# Mutating a minibinder against a bumblebee PDZ domain

The starting design is a 63-residue minibinder against the PDZ and LIM domain protein 4-like sequence from Bombus. All structures and outcomes here are computed predictions of binding, not measurements.

Target: MDVDIKLSRSSNQAWGFRLSGGADFSFPMTVVRVSLGGLADQAGLKAGDIVTKVNGEAIQHLRHCEVRERLVNSGNEIMLSVVRNLKFKRAV

Starting binder: QFEEEAEDLYNIGAAVARHEGFSEDENVTIEVEVKDSGKLVATVRAPGGFEHKFDEDDLGDEV

The binder's C-terminal strand pairs with the target's backbone around W15 to L19, ending in binder V63. Its first helix crosses the target's F27, P28, V32 and I50, with acidic side chains meeting R33 and R90. Its first strand pairs with the target's tail at K89 and A91, and several binder side chains gather around target F88.

Each design mutates the running best, and its mutations carry forward only if it replaces that binder.

## Design 1

The mutations are E to L at position 31, which rests on target A91, and E to D at position 62, against target R18. The variant is predicted to perform on par with the running best. Binder L31 also reaches target V92. Binder D62 and D8 form salt bridges with target R18, but G60 loses its hydrogen bond there, perhaps an even trade.

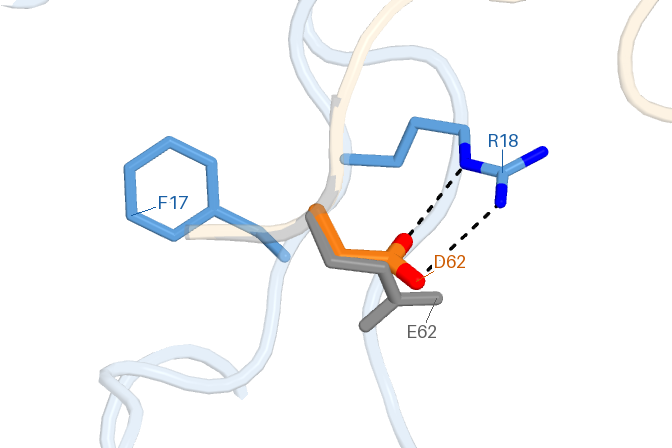
E to D at position 62 near target F17 and R18, with the old side chain gray, the new one orange and target residues blue. Here and below, any dashes link polar atoms that lie close in one sampled model; the text goes by what most predictions agree on, which may be fewer bonds.

## Design 2

V to T at position 16 alters a contact with target F27, while T to W at position 29 enlarges a residue grazing target K89. Together they produce no net change in predicted binding. Binder W29 lies along target K89 to A91, and F54 meets target F27 as T16 withdraws. The added surface apparently buys little.

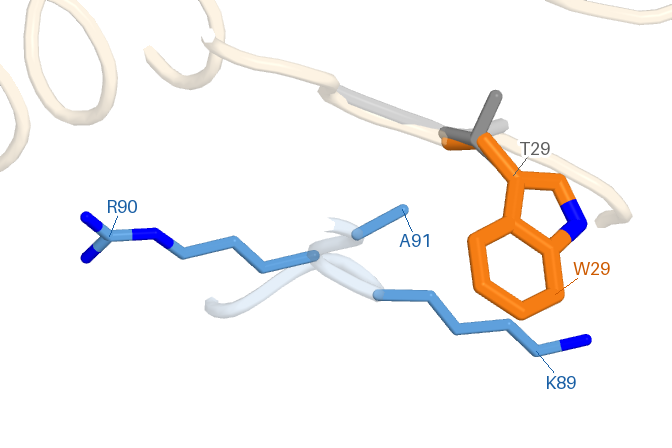
T to W at position 29, with target K89, R90 and A91.

## Design 3

R to Q at position 18, lying over target I50, V83 and L86, accompanies E to D at position 62, beside target R18. The computed effect is neutral. Binder Q18 hydrogen-bonds to the target backbone at R84 and L86, and D62 pairs with target R18. Losing binder G60's hydrogen bond may offset this.

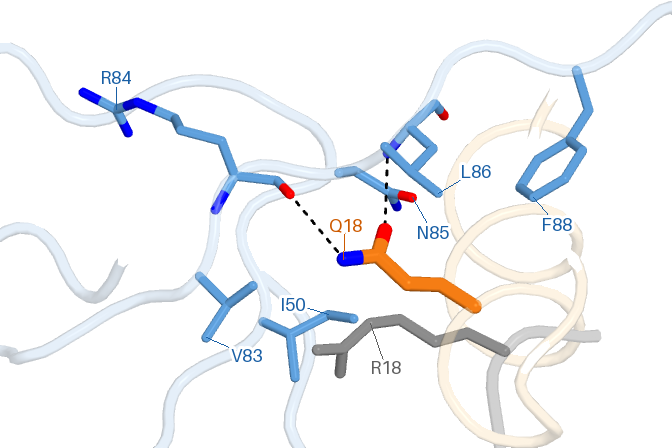
R to Q at position 18, with target I50 and V83 to L86.

## Design 4

A to D at position 15 changes a residue against target P28 and T30, and G to N at position 60 changes one whose backbone bonds to target R18. These yield a far looser predicted binder, which the model cannot place reliably. Burying a carboxylate could be costly, as could losing glycine's backbone freedom.

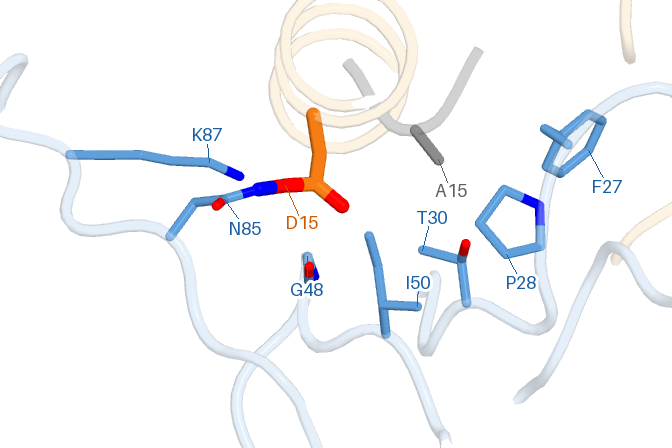
A to D at position 15, with target residues including P28, T30 and I50.

## Design 5

D to E at position 8 lengthens a salt-bridge partner of target R33, and E to L at position 31 again sits by target A91. The result is essentially unaltered predicted binding. Binder E8 now spans target R18 and R33, and L31 reaches target V92. Exposed salt bridges compete with water, which may limit their value.

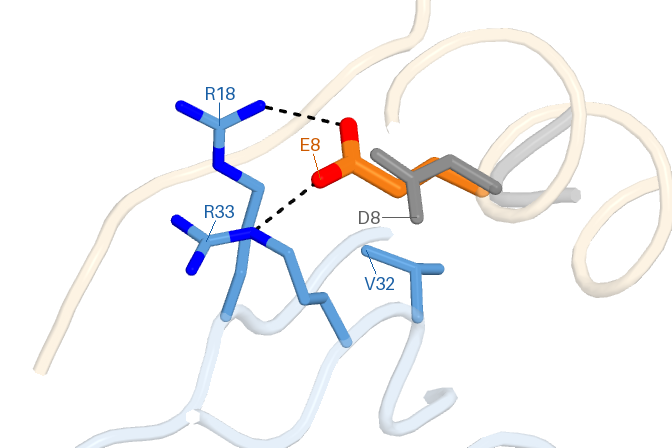
D to E at position 8, with target R18, V32 and R33.

## Design 6

This design combines E to D at position 5, skimming target R33, N to D at position 27, with no lasting target contact, and E to D at position 62, against target R18. It is expected to grip about as tightly as the running best. Binder D5 pairs with target R33 and D62 with target R18, but G60 again loses its hydrogen bond.

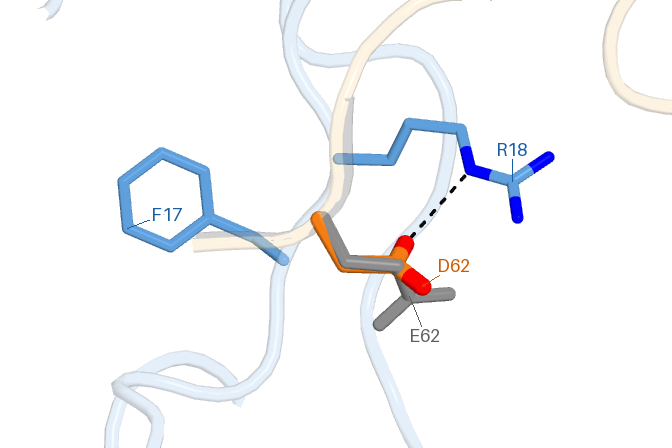
E to D at position 62, with target F17 and R18.

## Design 7

F to T at position 22 replaces a ring brushing target L86 and F88. D to Q at position 58 alters a residue that touches target F27 and bonds through its backbone to target S20. The variant is predicted to perform worse, with no dependable pose. Either binder loop may need its original residue to hold its shape.

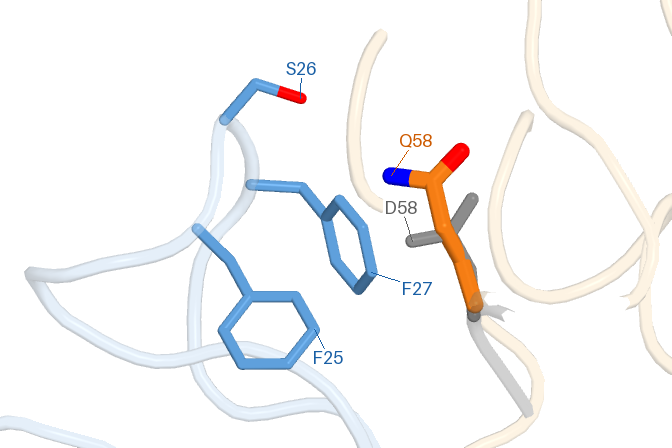
D to Q at position 58, with target F25, S26 and F27.

## Design 8

A to H at position 6 and T to V at position 29 alter residues that only graze target R90 and K89, respectively. They produce no net change in modelled binding. Binder H6 stays marginal and V29 meets target A91, so both positions look tolerant.

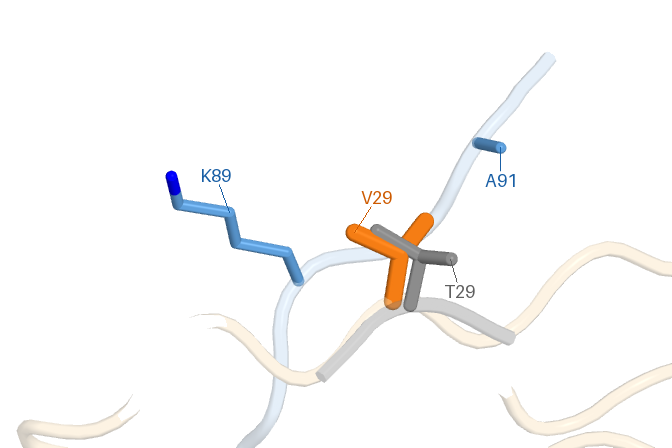
T to V at position 29, with target K89 and A91.

## Design 9

V to L at position 16, against target F27, comes with S to T at position 23, lightly touching target F88. The predicted effect is favorable, and this becomes the running best. Binder L16 reaches target S26, F54 settles against target F27, and T23 remains peripheral. The F54 contact brought no gain in design 2, so leucine's extra bulk may matter, though it is not tested alone.

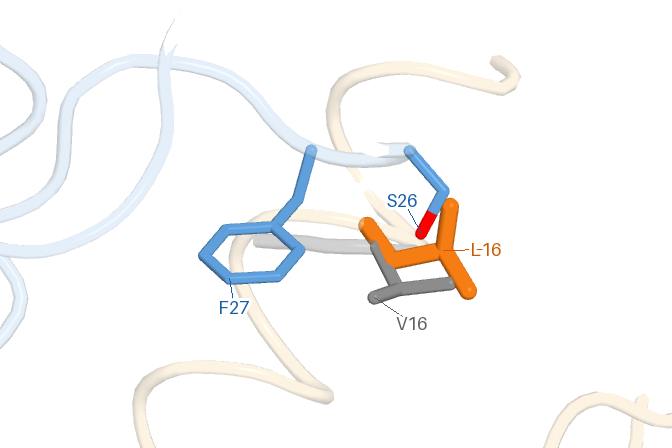
V to L at position 16, with target S26 and F27.

## Design 10

E to D at position 5, near target R33, accompanies N to L at position 11, which hydrogen-bonds to the backbone of target V32. They yield a binder predicted to match the running best. Binder D5 pairs with target R33, while L11 covers target V32, A47 and G48. Nonpolar contact may just compensate for the lost asparagine bond.

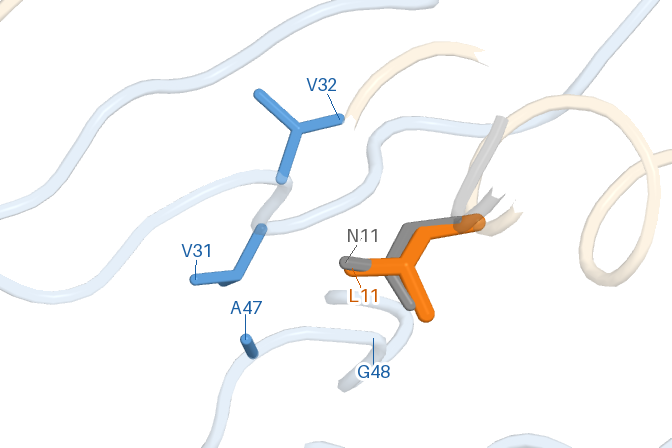
N to L at position 11, with target V32, A47 and G48.

## Design 11

Three earlier mutations meet: D to E at position 8, by target V32 and R33; R to Q at position 18, over target I50, N85 and L86; and E to D at position 62, loosely near target R18. The result is tighter predicted binding and a new running best.

Binder E8 and D62 both form salt bridges with target R18, and binder Q18 bonds to the target backbone at R84 and L86. Each appeared in a neutral design before, so the gain may depend on their combination or the updated background.

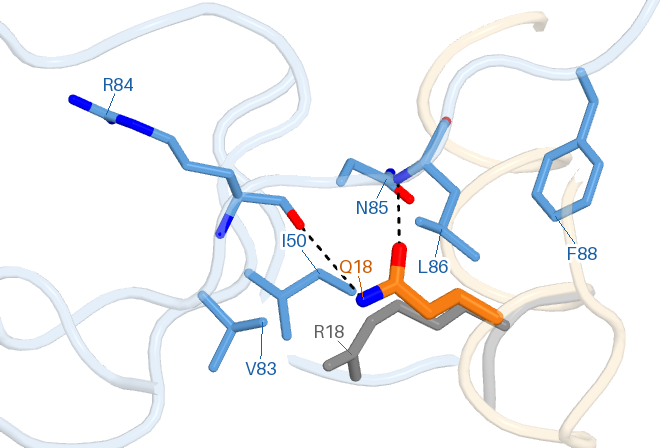
R to Q at position 18, with target I50 and V83 to L86.

## Design 12

A to K at position 6, at the fringe of target R90, joins N to L at position 11, bonded to target V32's backbone. This binder is expected to grip more tightly and becomes the running best. Binder L11 covers target V32, A47 and G48. K6 makes no persistent contact, but binder E7 regains its salt bridge with target R90. Since L11 brought no gain in design 10, it cannot simply take the credit.

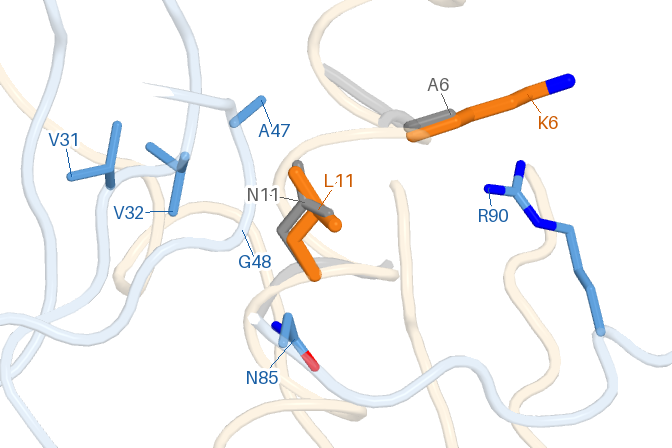
N to L at position 11 and A to K at position 6, with target V32, A47, G48 and R90.

## Design 13

The mutations are E to D at position 8, between target R18 and R33; L to N at position 11, on target V32, A47 and G48; and E to L at position 31, on target A91 and V92. The variant is predicted to perform worse. Binder D8 keeps the salt bridges and N11 recovers its hydrogen bond, but contact with target A47 and binder G60's bond to target R18 disappear. Reduced nonpolar coverage may contribute.

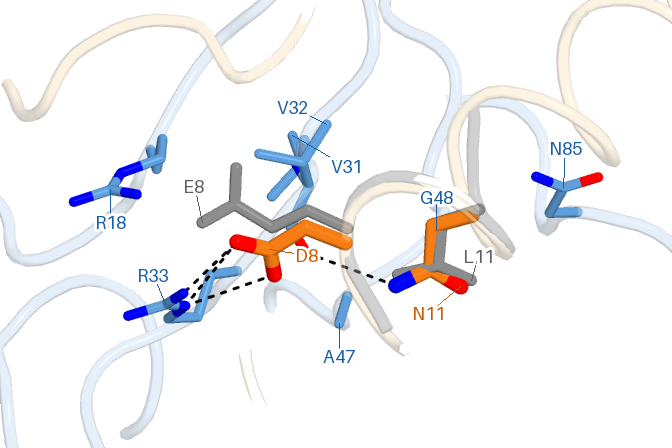
L to N at position 11 and E to D at position 8, with target R18, V32, R33 and A47.

## Design 14

A to S at position 14, against target F88, is paired with E to L at position 31, against target A91 and V92. They produce a gain in predicted binding, and both carry forward. Binder S14 hydrogen-bonds to target N85 and the backbone of K87 and F88, while binder Y10 and L11 add bonds nearby. L31 touches only target A91. A small hydroxyl securing the target's tail is the likelier explanation, though serine is not isolated.

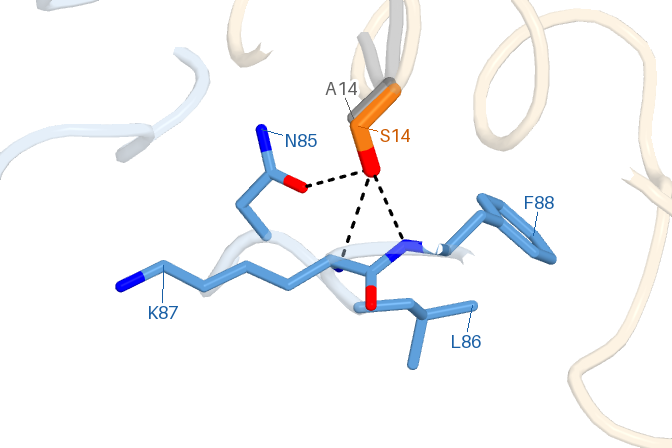
A to S at position 14, with target N85 to F88.

## Design 15

Y to Q at position 10 and S to H at position 14 both replace residues bonded to the target backbone at K87 and F88. The predicted effect is strongly unfavorable. Binder Q10 loses steady contact, and H14 merely leans on target F88. Glutamine probably lacks tyrosine's reach, and histidine may be too bulky for serine's niche.

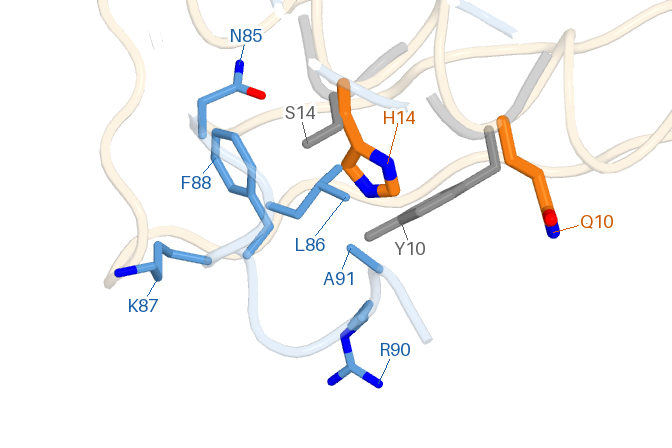
S to H at position 14 and Y to Q at position 10, with target N85 to F88 and R90.

## Design 16

G to A at position 60 changes the residue bonded to target R18. V to A at position 63 trims the terminal side chain lodged among target F17, L19 and L71. They yield a much looser predicted binder, and neither alanine stays engaged. PDZ grooves typically hold a hydrophobic C-terminal residue, so an underfilled pocket is plausible, as is strain from replacing glycine.

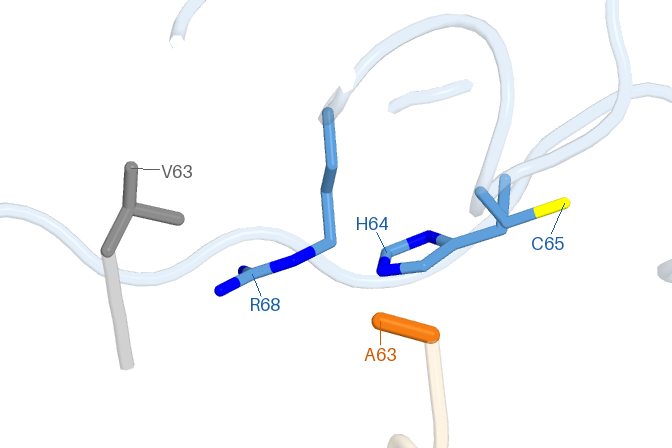
V to A at position 63, with target H64, C65 and R68 and the old binder overlaid on the new pose.

## Design 17

E to W at position 4 replaces a salt-bridge partner of target R33, and V to Y at position 28 enlarges a residue touching target F88. The result is far weaker predicted binding. The pose shifts: binder W4 meets target R18 and V32, Y28 moves to target K89, and Y10 loses its backbone bonds. The larger rings may not fit the original arrangement.

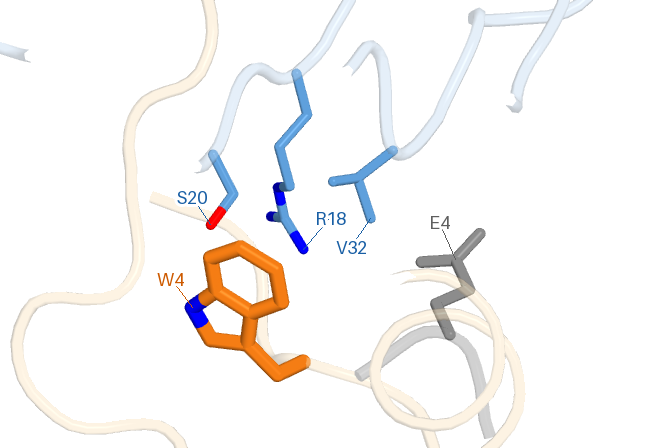
E to W at position 4, with target R18, S20 and V32 and the old binder overlaid on the new pose.

## Design 18

E to D at position 8, between target R18 and R33, accompanies F to P at position 22, against target F88. This binder is expected to grip far more loosely. Binder D8 retains its salt bridges, but P22 disengages and Y10 loses target K87. Removing the ring may unsettle the target's tail, although the shorter acid could also contribute.

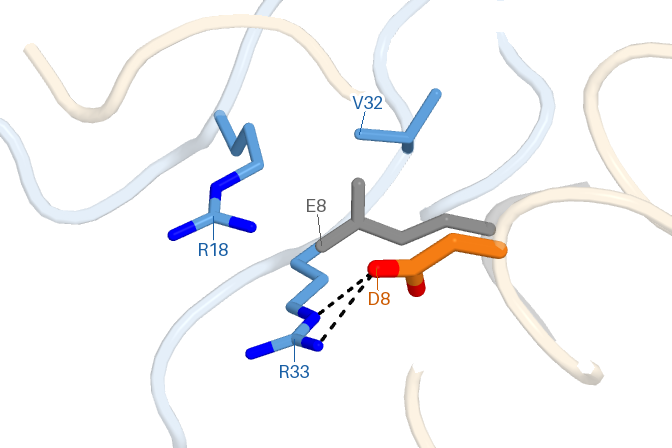
E to D at position 8, with target R18, V32 and R33.

## Design 19

V to L at position 28 and I to L at position 30 alter residues touching target F88, the latter also pairing with target K89 and A91. The variant is predicted to perform far worse. Both leucines keep those contacts, yet binder Y10 loses its bonds to the target's tail. The contacts explain this only partly, and side-chain branching may set the local fit.

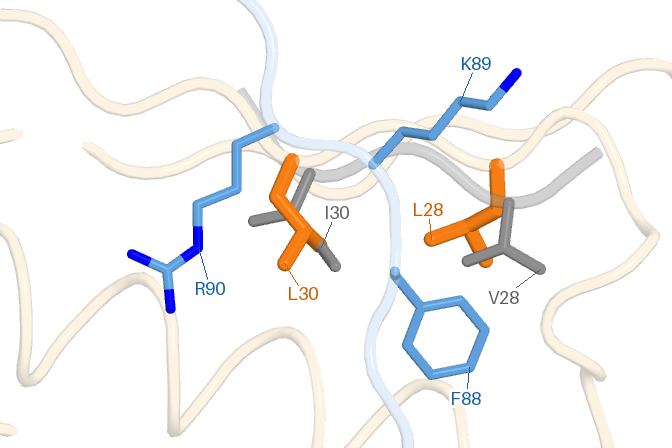
I to L at position 30 and V to L at position 28, with target F88, K89 and R90.

## What this target wants

The best binder overall is design 14, predicted to bind far better than the start, with a confidently modelled interface. It carries K6, E8, L11, S14, L16, Q18, T23, L31 and D62.

Final binder: QFEEEKEELYLIGSALAQHEGFTEDENVTILVEVKDSGKLVATVRAPGGFEHKFDEDDLGDDV

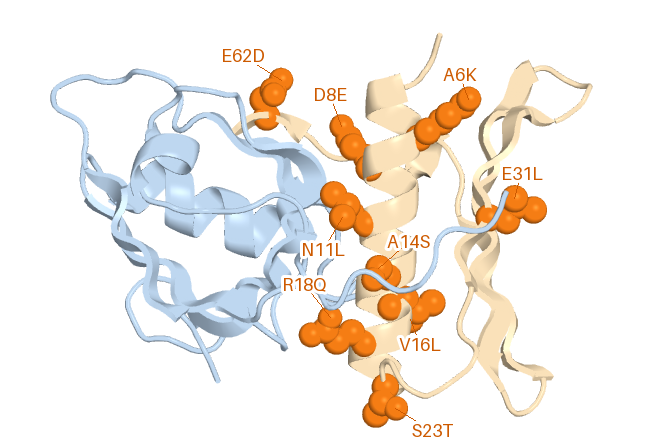
The final complex, with the target pale blue, the binder pale orange and side chains that differ from the start as orange spheres.

The predictions favor a terminal valine at binder position 63 in the target's F17, L19 and L71 pocket, with binder D58, G60 and D61 preserved. They favor acids at binder positions 4, 8 and 62 facing target R18 and R33, leucines at binder positions 11 and 16, and a small, uncharged residue at 15.

Along the target's tail, they favor binder Y10, S14 and Q18 as hydrogen-bond partners, with binder F22, V28 and I30 around target F88. Binder positions 5, 6, 29 and 31 appear more forgiving.

Because mutations came in groups, individual preferences remain inferences. The predictions argue against shrinking the terminal anchor, burying charge under the helix or reshaping the cluster around target F88, and extra peripheral contacts alone seem to offer little.